Side-chain changes in a minibinder against an ArsR family regulator

The target was an ArsR family transcriptional regulator from Thermodesulfobium.

Target sequence: MLQLFDAHAELCKSLSSSKRLMIIAMLAEGEANVTEIAKTIGARPSTVSQHLAILRSHNLVEARKEGKTIYYSLSDKRLGEACNLIRQILYETMKKKGNFAKEMSLESNFLCFKIKK

Starting binder sequence: SQADREVAELRRQFFELRGETIGQYNELIGELKASGASKERVERAETQLRMQLAIIRKHFERLIREVAARHGVPVSRYAHALQ

Here is the predicted structure of the unmutated complex.
């Protein structure tokens, strides 16, 4: 029990970056290479590689080589689902407190899974 | 084929959602610029748009792969469905 809580705390530390959470959200829908991730989240490829190394050291992402390109994916898609649920909670909390902005409203329309499965 | 019909409907849904998302963010970005919002706030909205479009595309690509798998059709048949 305590050992699992310690492991959980270490996992949460690995998620304590907006950029890493963005990478997880992107990978939750499918694999991507460093160039694709960097363009999407607006970061340098070297920065993305550093974030991926952190995620990989915690076994949260896997890498596969296809030719000269390395593709990353989530080790478990449920990580993406869990992170999305946390974002839904944050959205609802901020909405109740009146700390609501249009940017957050548009983000919630997607993150609340308005896309049909 | 049934797979082709399912992919055609997914393609229609993808472009509808993509267009709605682009429109909503273009409206927001225009309002931010008109109100004198900081470059950082505008750039954040632009990053959110790129992020949402990437997630939407990957989501529908996955759904198409699942359709192909269910019907025993090679995924390459639909390589350009979302273009």
């Amino acid at each position: 029990m305590l050992q699992l809580f310690d492991a959980h705390a270490e996992l949460c530390k690995s998620l304590s970056s907006s950029k890493r959470l963005m990478i997880i959200a992107m990978l939750a829908e499918g694999e991507a290479n460093v160039t694709e991730i960097a363009k999407t989240i607006g970061a340098r490829p070297s920065t993305v590689s550093q974030h991926l190394a952190i995620l990989r050291s915690h076994n949260l992402v896997e890498a596969r080589k296809e030719g000269k390109t390395i593709y990353y994916s989530l080790s478990d898609k449920r990580l993406g689902e869990a992170c999305n649920l946390i974002r839904q909670i944050l959205y609802e909390t901020m909405k109740k407190k009146g700390n609501f902005a249009k940017e957050m409203s548009l983000e919630s329309n997607f993150l609340c899974f308005k896309i049909k499965k | 084929s049934q797979a082709d019909r399912e992919v055609a409907e997914l393609r229609r849904q993808f472009f509808e959602l993509r267009g709605e998302t682009i429109g909503q963010y273009n409206e927001l970005i225009g309002e931010l610029k008109a109100s004198g919002a900081s470059k950082e706030r505008v750039e954040r909205a632009e990053t959110q748009l790129r992020m949402q479009l990437a997630i939407i595309r990957k989501h529908f690509e996955r759904l198409i792969r699942e359709v192909a798998a269910r019907h025993g059709v090679p995924v390459s048949r639909y390589a350009h469905a979302l273009q």

The structures and shifts in binding described here came from a computer model's assessment of predicted interfaces, not from measurement.

1. L28Y, I55M and L63Q together left predicted affinity about where it was, so the starting binder remained the best design so far. On the binder's first helix, Y28 kept leucine's packing against target K102, E103 and L106 and added a hydrogen bond to E103. On its second helix, M55 lay against target A25 and F110 as isoleucine had, while position 63 made no lasting contact either way. Binder E31 lost its salt bridge to target K102, so gains and losses may have cancelled.

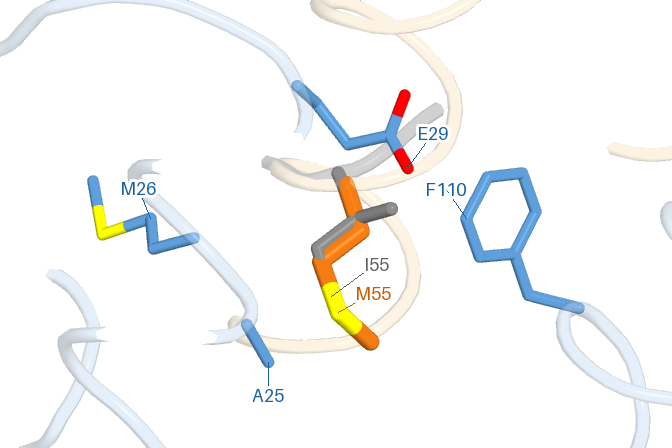
Binder change I55M, with the old side chain in gray, the new one in orange and target A25, M26, E29 and F110 in blue. Throughout, dashed lines are the polar contacts of just the one model drawn; only those that persist from model to model count as bonds in the text.

2. With K58H, the binder was predicted to bind more weakly, and the change was dropped. The lysine had reached from the second helix along target M26, E29 and G30, hydrogen bonding to the backbone of target E31 and forming a salt bridge with target E36. Histidine kept only the packing against M26 and E29, probably because it is shorter and mostly uncharged.

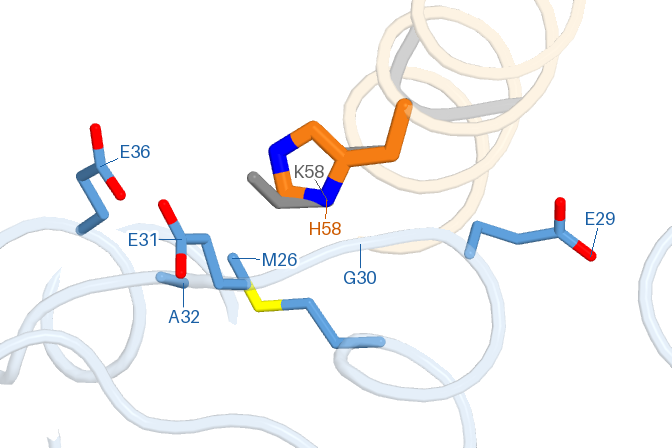
K58H beside target M26, E29, G30, E31 and E36.

3. Combining Q48Y, I55H and H59R made little difference to the modelled interaction, and none was kept. Binder Q48 had only grazed target E103 and E107, whereas tyrosine rested against M22 and E107. Binder H55 exchanged target A25 and F110 for E29, L111 and F113, and binder R59 replaced histidine's hydrogen bond to target E29 with a salt bridge. Any benefit from that charge pair may have been offset by a polar ring at 55.

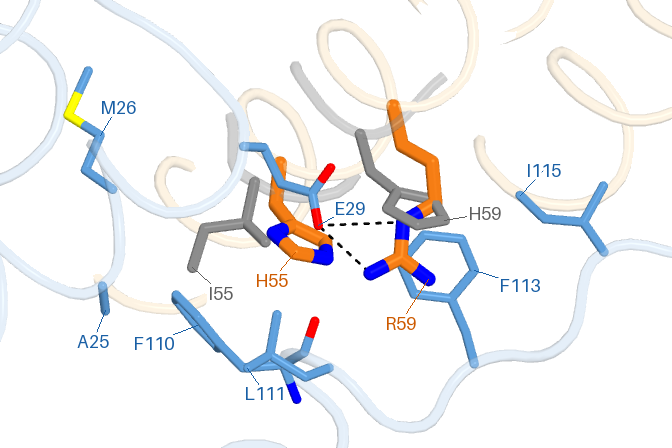
I55H and H59R among target A25, E29, F110, L111, F113 and I115.

4. L28M, E31D and R41Y made predicted affinity fall steeply and were discarded. Binder L28 had sat against target K102, E103 and L106, flanked by salt bridges from binder E31 to K102 and from binder R41 to E103. The variant could not be placed reliably on the target. Shortening the acid and removing the positive charge could have undone both bridges, but no single change could be blamed.

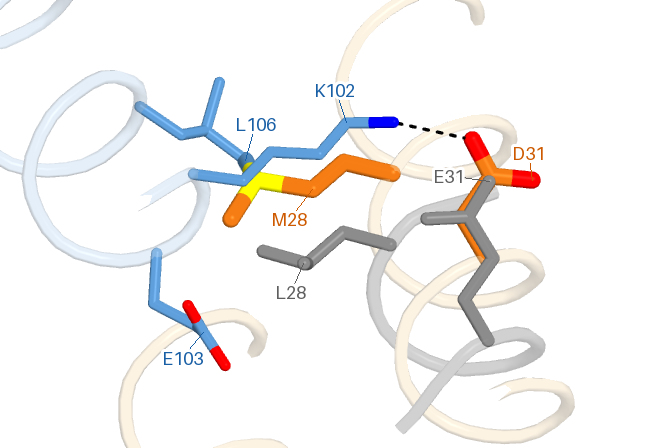
L28M and E31D near target K102, E103 and L106.

5. After H59E alone, the modelled interaction got much weaker, so histidine stayed. It had hydrogen bonded to target E29 and touched target I115. No dependable binding arrangement emerged for the variant, but repulsion between the new carboxylate and target E29 was a likely cause.

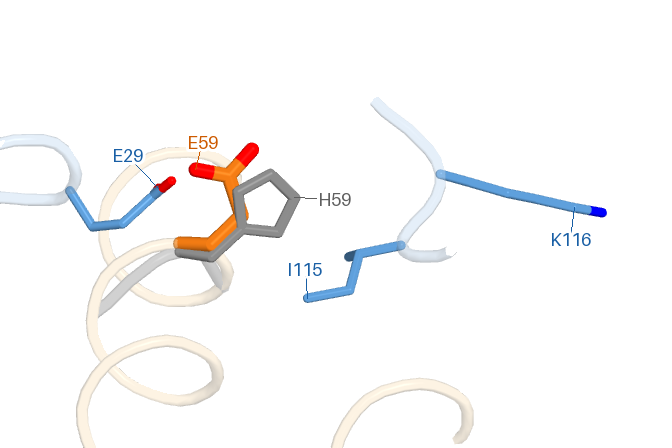
H59E, with the variant laid onto the earlier design's pose, near target E29, I115 and K116.

6. I55W lowered predicted affinity and was not retained. Isoleucine had touched both A25 and F110 of the target, while tryptophan kept only F110. Binder M51 picked up target I41, which evidently did not compensate. The rigid indole may have been too bulky to settle against the target helix carrying A25.

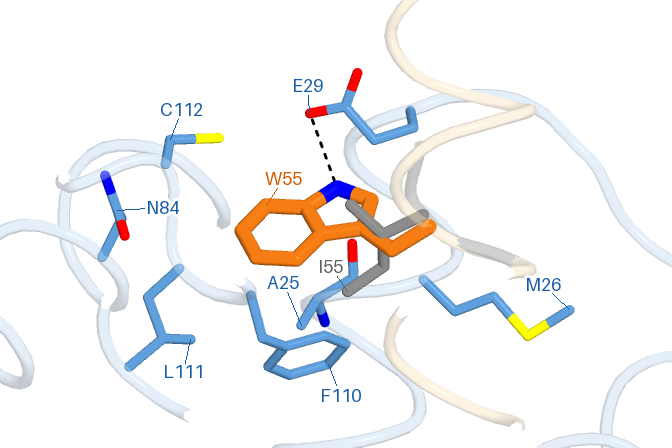
I55W among target A25, M26, E29, F110 and L111.

7. The E31Y design was predicted to bind more weakly and was set aside. This glutamate on the binder's first helix had formed a salt bridge with target K102, which a neutral tyrosine cannot reproduce. That suggested the charge was useful, although the variant's position on the target was too uncertain to show what tyrosine did instead.

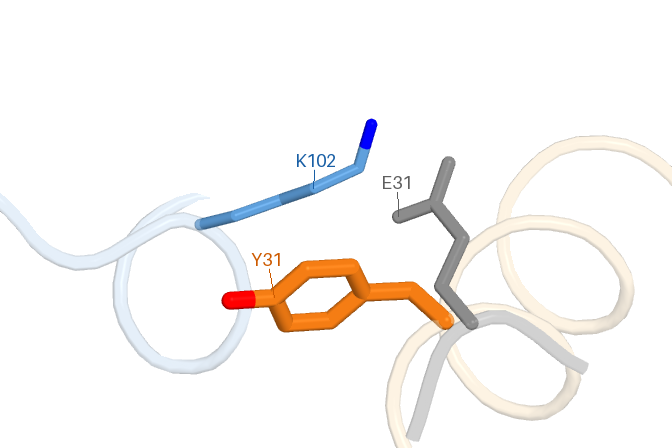
Binder change E31Y next to target K102.

8. Predicted affinity fell with E31S, M51R and K58W, and all were dropped. The complex was poorly defined, leaving only the old contacts to reason from. The changes removed the binder's charged partners for target K102 and E36, and put a charge where methionine had nestled against target M22 and T40. Any of these could have contributed.

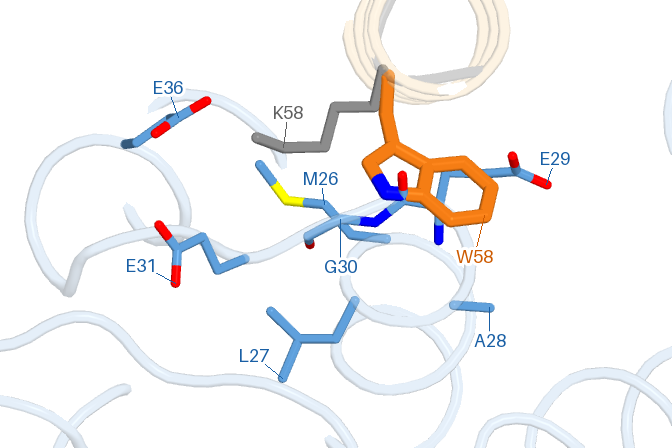
K58W, with the variant superimposed on the earlier design's pose, near target M26, E29, G30, E31 and E36.

9. R50L weakened the modelled interaction, so arginine was kept. From the binder's second helix it had hydrogen bonded to the backbone of target K39 and T40, near the end of a helix, where carbonyls are often exposed. A leucine side chain cannot donate such bonds, which may account for the loss, though no trustworthy structure of the new complex emerged.

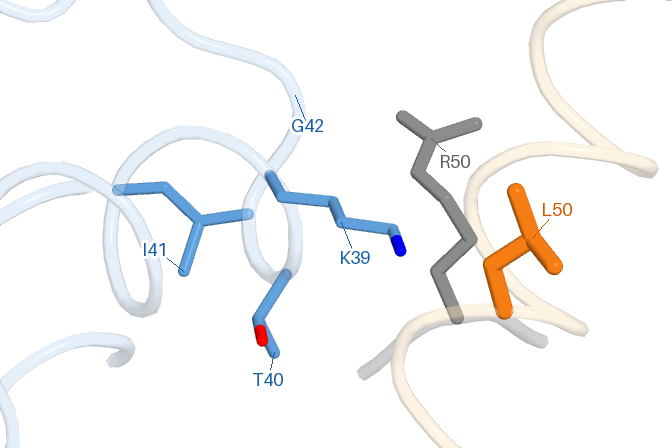
R50L beside target K39, T40, I41 and G42.

10. With A54V, the binder was predicted to bind more tightly, and this became the best design so far. Both alanine and valine on the second helix leaned on target T40, while binder K58 lost its contact with target M26. The contacts alone therefore did not explain the gain, although valine's extra methyl groups may have filled the space beside T40 more snugly.

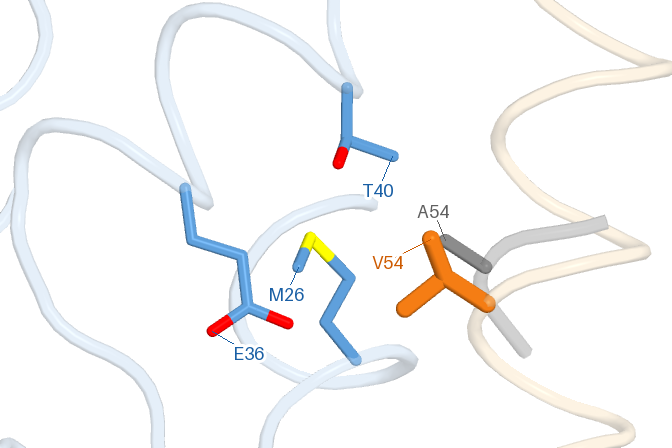
A54V with target M26, E36 and T40.

11. Adding Q48K to the V54 design made predicted affinity fall, and glutamine stayed. Lysine preserved the packing against target E107 and formed salt bridges with target E103 and E107, while binder K58 regained target M26. These contacts did not account for the result. Exposed salt bridges often repay little of the cost of taking water away from their charges, which may have applied here.

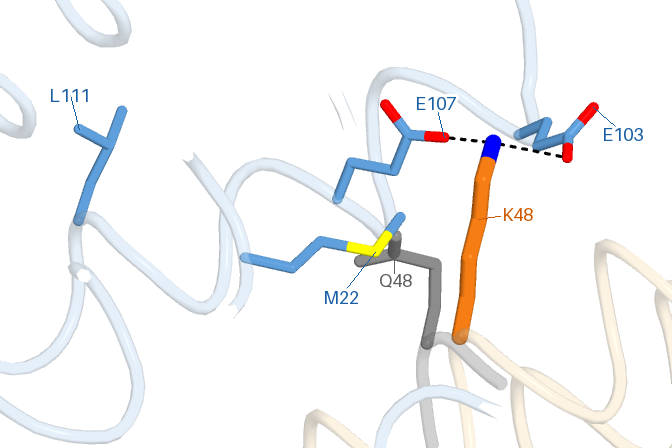
Q48K among target M22, E103, E107 and L111.

12. The modelled interaction got weaker with L17F, Q24L and Y25D, and none was carried forward. All lay on the binder's first helix. F17 reached target L111 and I115, where leucine had merely brushed K114, but binder L24 lost glutamine's contact with target L106. Binder D25 still touched L106, although a carboxylate is usually a poorer neighbour for leucine than an aromatic ring. The salt bridge from binder K58 to target E36 also disappeared, leaving several possible causes.

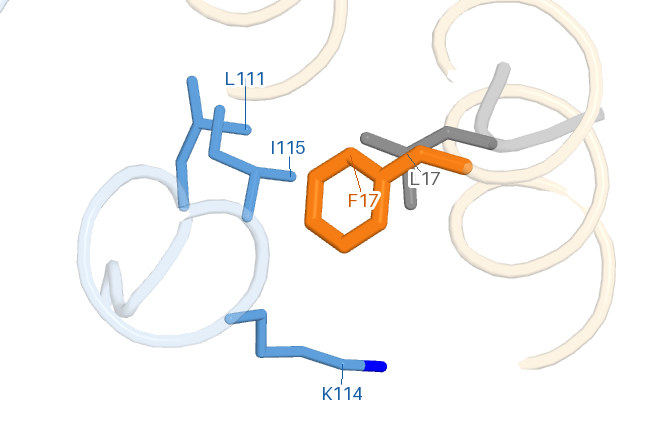
L17F near target L111, K114 and I115.

13. M51L raised predicted affinity and joined V54 in the best design so far. Leucine occupied methionine's place against target M22 and T40, and binder T47, a helical turn away, now touched M22 too. Because leucine is less flexible than methionine, it may have covered the same nonpolar surface while giving up less freedom on binding.

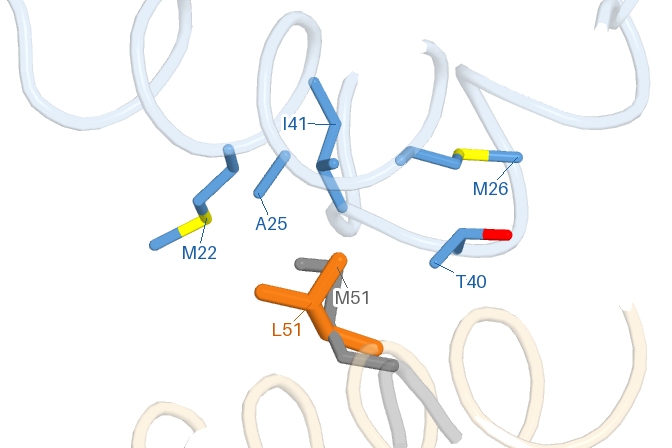
M51L among target M22, A25, M26, T40 and I41.

14. E20R left the modelled interaction essentially unchanged and was not adopted. Neither side chain at this position on the binder's first helix engaged the target consistently, which probably explains why even a charge reversal was tolerated.

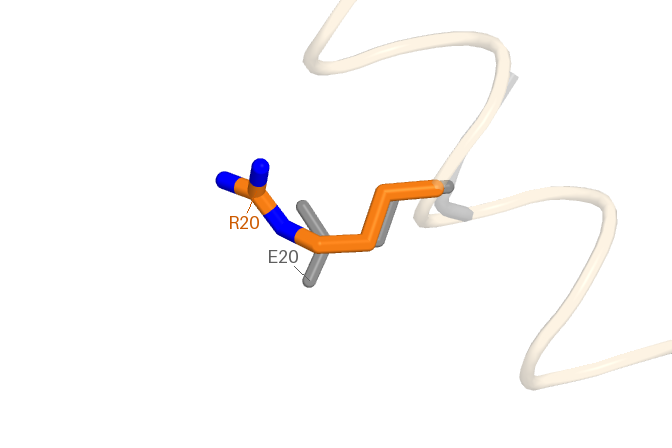
E20R on the binder, with no target residue close enough to be drawn.

15. The H59Y design was predicted to bind about as tightly as the best design so far, which kept its histidine. Tyrosine gave up the hydrogen bond to target E29 and the contact with I115, but lay against target E29, F110, F113 and K114. Binder L17 and F60 gained target F113, while binder R62 came near the like-charged target K114. Broader packing may have balanced the poorer polar interactions.

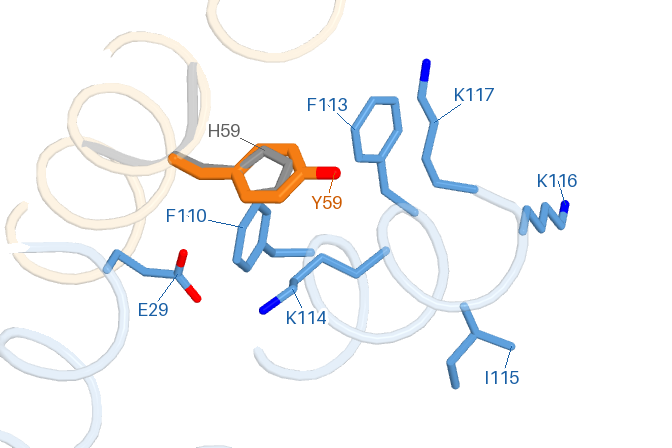
H59Y with target E29, F110, F113, K114 and I115.

16. Predicted affinity rose with A34S, I55M and H59R, and all were carried forward. Binder I55 had by now touched only target A25, whereas the longer, flexible methionine reached A25, M26, E29 and F110. Binder R59 turned histidine's hydrogen bond with target E29 into a salt bridge and traded target I115 for F110. On the binder's first helix, position 34 stayed clear of the target, while L10 gained target I115 and Q13 hydrogen bonded to the backbone of target K116. M55 and R59 were the likelier contributors, but neither was tested alone, and each had appeared in an earlier combination with no net effect.

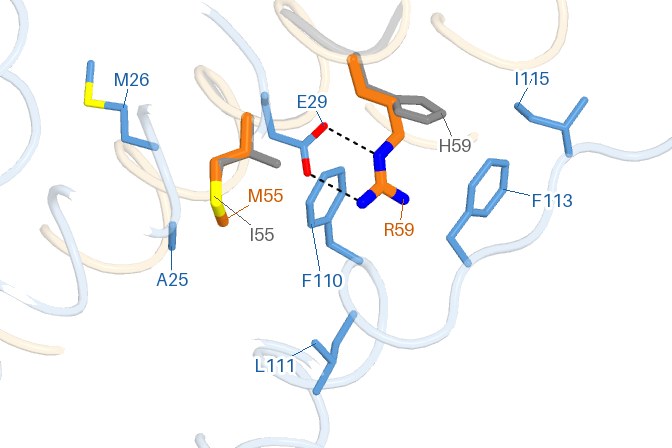
I55M and H59R among target A25, M26, E29, F110, F113 and I115.

17. With E27M, L32M and K58E, the binder was predicted to bind far more weakly, and the set was discarded. Binder E27 had paired with target K102, and binder L32 had scarcely reached target E103. The variant had no well-defined placement, but an acid at binder position 58 would have faced target E29 and E36, plausibly turning attraction into repulsion. Losing the bridge to K102 may have added to the cost.

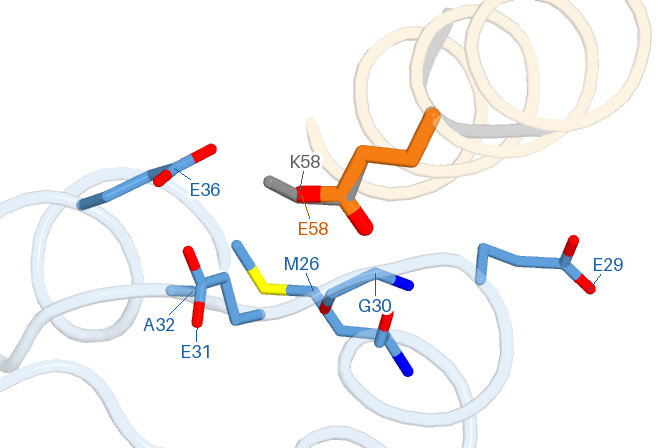
K58E, with the variant laid onto the earlier design's pose, near target M26, E29, G30, E31 and E36.

18. Q24D, R41Q and R59Y together weakened the modelled interaction and were dropped. Binder D24 still touched target L106 but lost glutamine's hydrogen bond to N109, and binder Q41 lacked arginine's salt bridge to target E103. Binder Y59 left target E29 and lay against F110, F113 and K114, while binder L10 and Q13 let go of target I115 and K116. Tyrosine had earlier matched histidine at 59, so the lost polar interactions seemed a likelier cause than the ring's bulk.

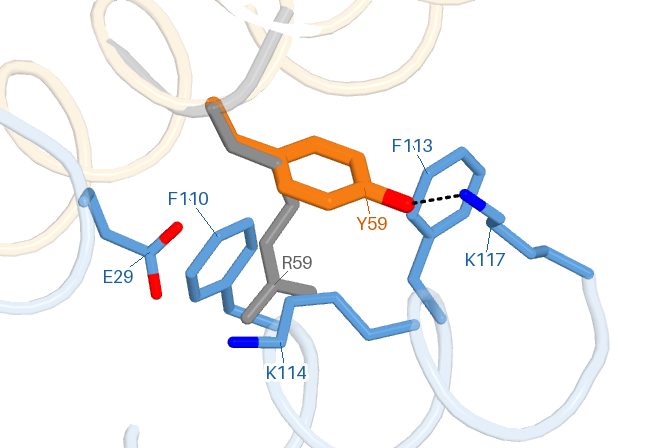
R59Y with target E29, F110, F113, K114 and K117.

19. R59E sent predicted affinity sharply down, so arginine stayed. Glutamate kept the contact with target F110 and even formed salt bridges with target K114 and K117, but it put a negative charge beside target E29, arginine's former partner. Binder L10 and Q13 again lost their hold on the target's tail. Together with H59E, this suggested that repulsion from E29 outweighed attraction to the tail's lysines.

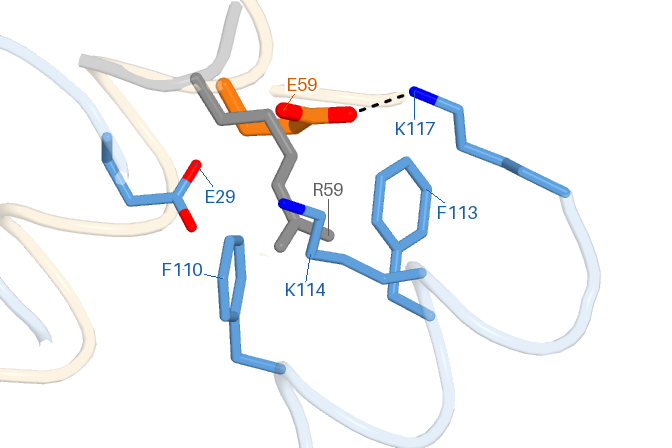
R59E with target E29, F110, F113, K114 and K117.

The best overall was design 16, which carried A34S, M51L, A54V, I55M and H59R. It was predicted to bind far more tightly than the starting binder, and its interface was modelled with confidence.

Final binder sequence: SQADREVAELRRQFFELRGETIGQYNELIGELKSSGASKERVERAETQLRLQLVMIRKRFERLIREVAARHGVPVSRYAHALQ

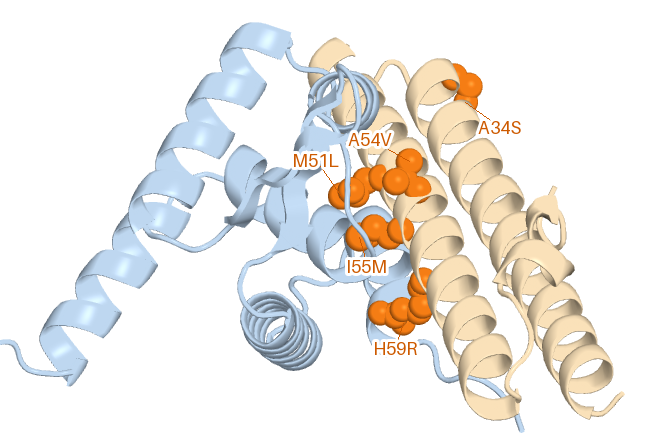
The whole final complex, with the target in pale blue, the binder in pale orange and the side chains that differ from the start as orange spheres.

The predictions favored a binder whose second helix laid medium-sized nonpolar side chains against target M22, A25, M26, T40 and F110. Binder L51 and V54 each helped alone, while M55 was supported only in combination. Around that patch they favored long, positive side chains on the binder: R50 for the backbone of target K39 and T40, K58 for target E36 and the neighbouring loop, and R59 for target E29. Histidine and tyrosine performed alike at 59, but arginine belonged to the best combination. At the other patch, the favored arrangement kept binder Q24, Y25 and L28 against target L106, binder E27 and E31 opposite target K102, and binder R41 opposite target E103.

The predictions argued most clearly against glutamate at binder position 59. They also disfavored replacing binder K58, removing the charge from binder E31 or R50, and placing tryptophan at 55 or lysine at 48. New salt bridges alone were a poor guide, since both Q48K and R59E formed them while predicted affinity fell.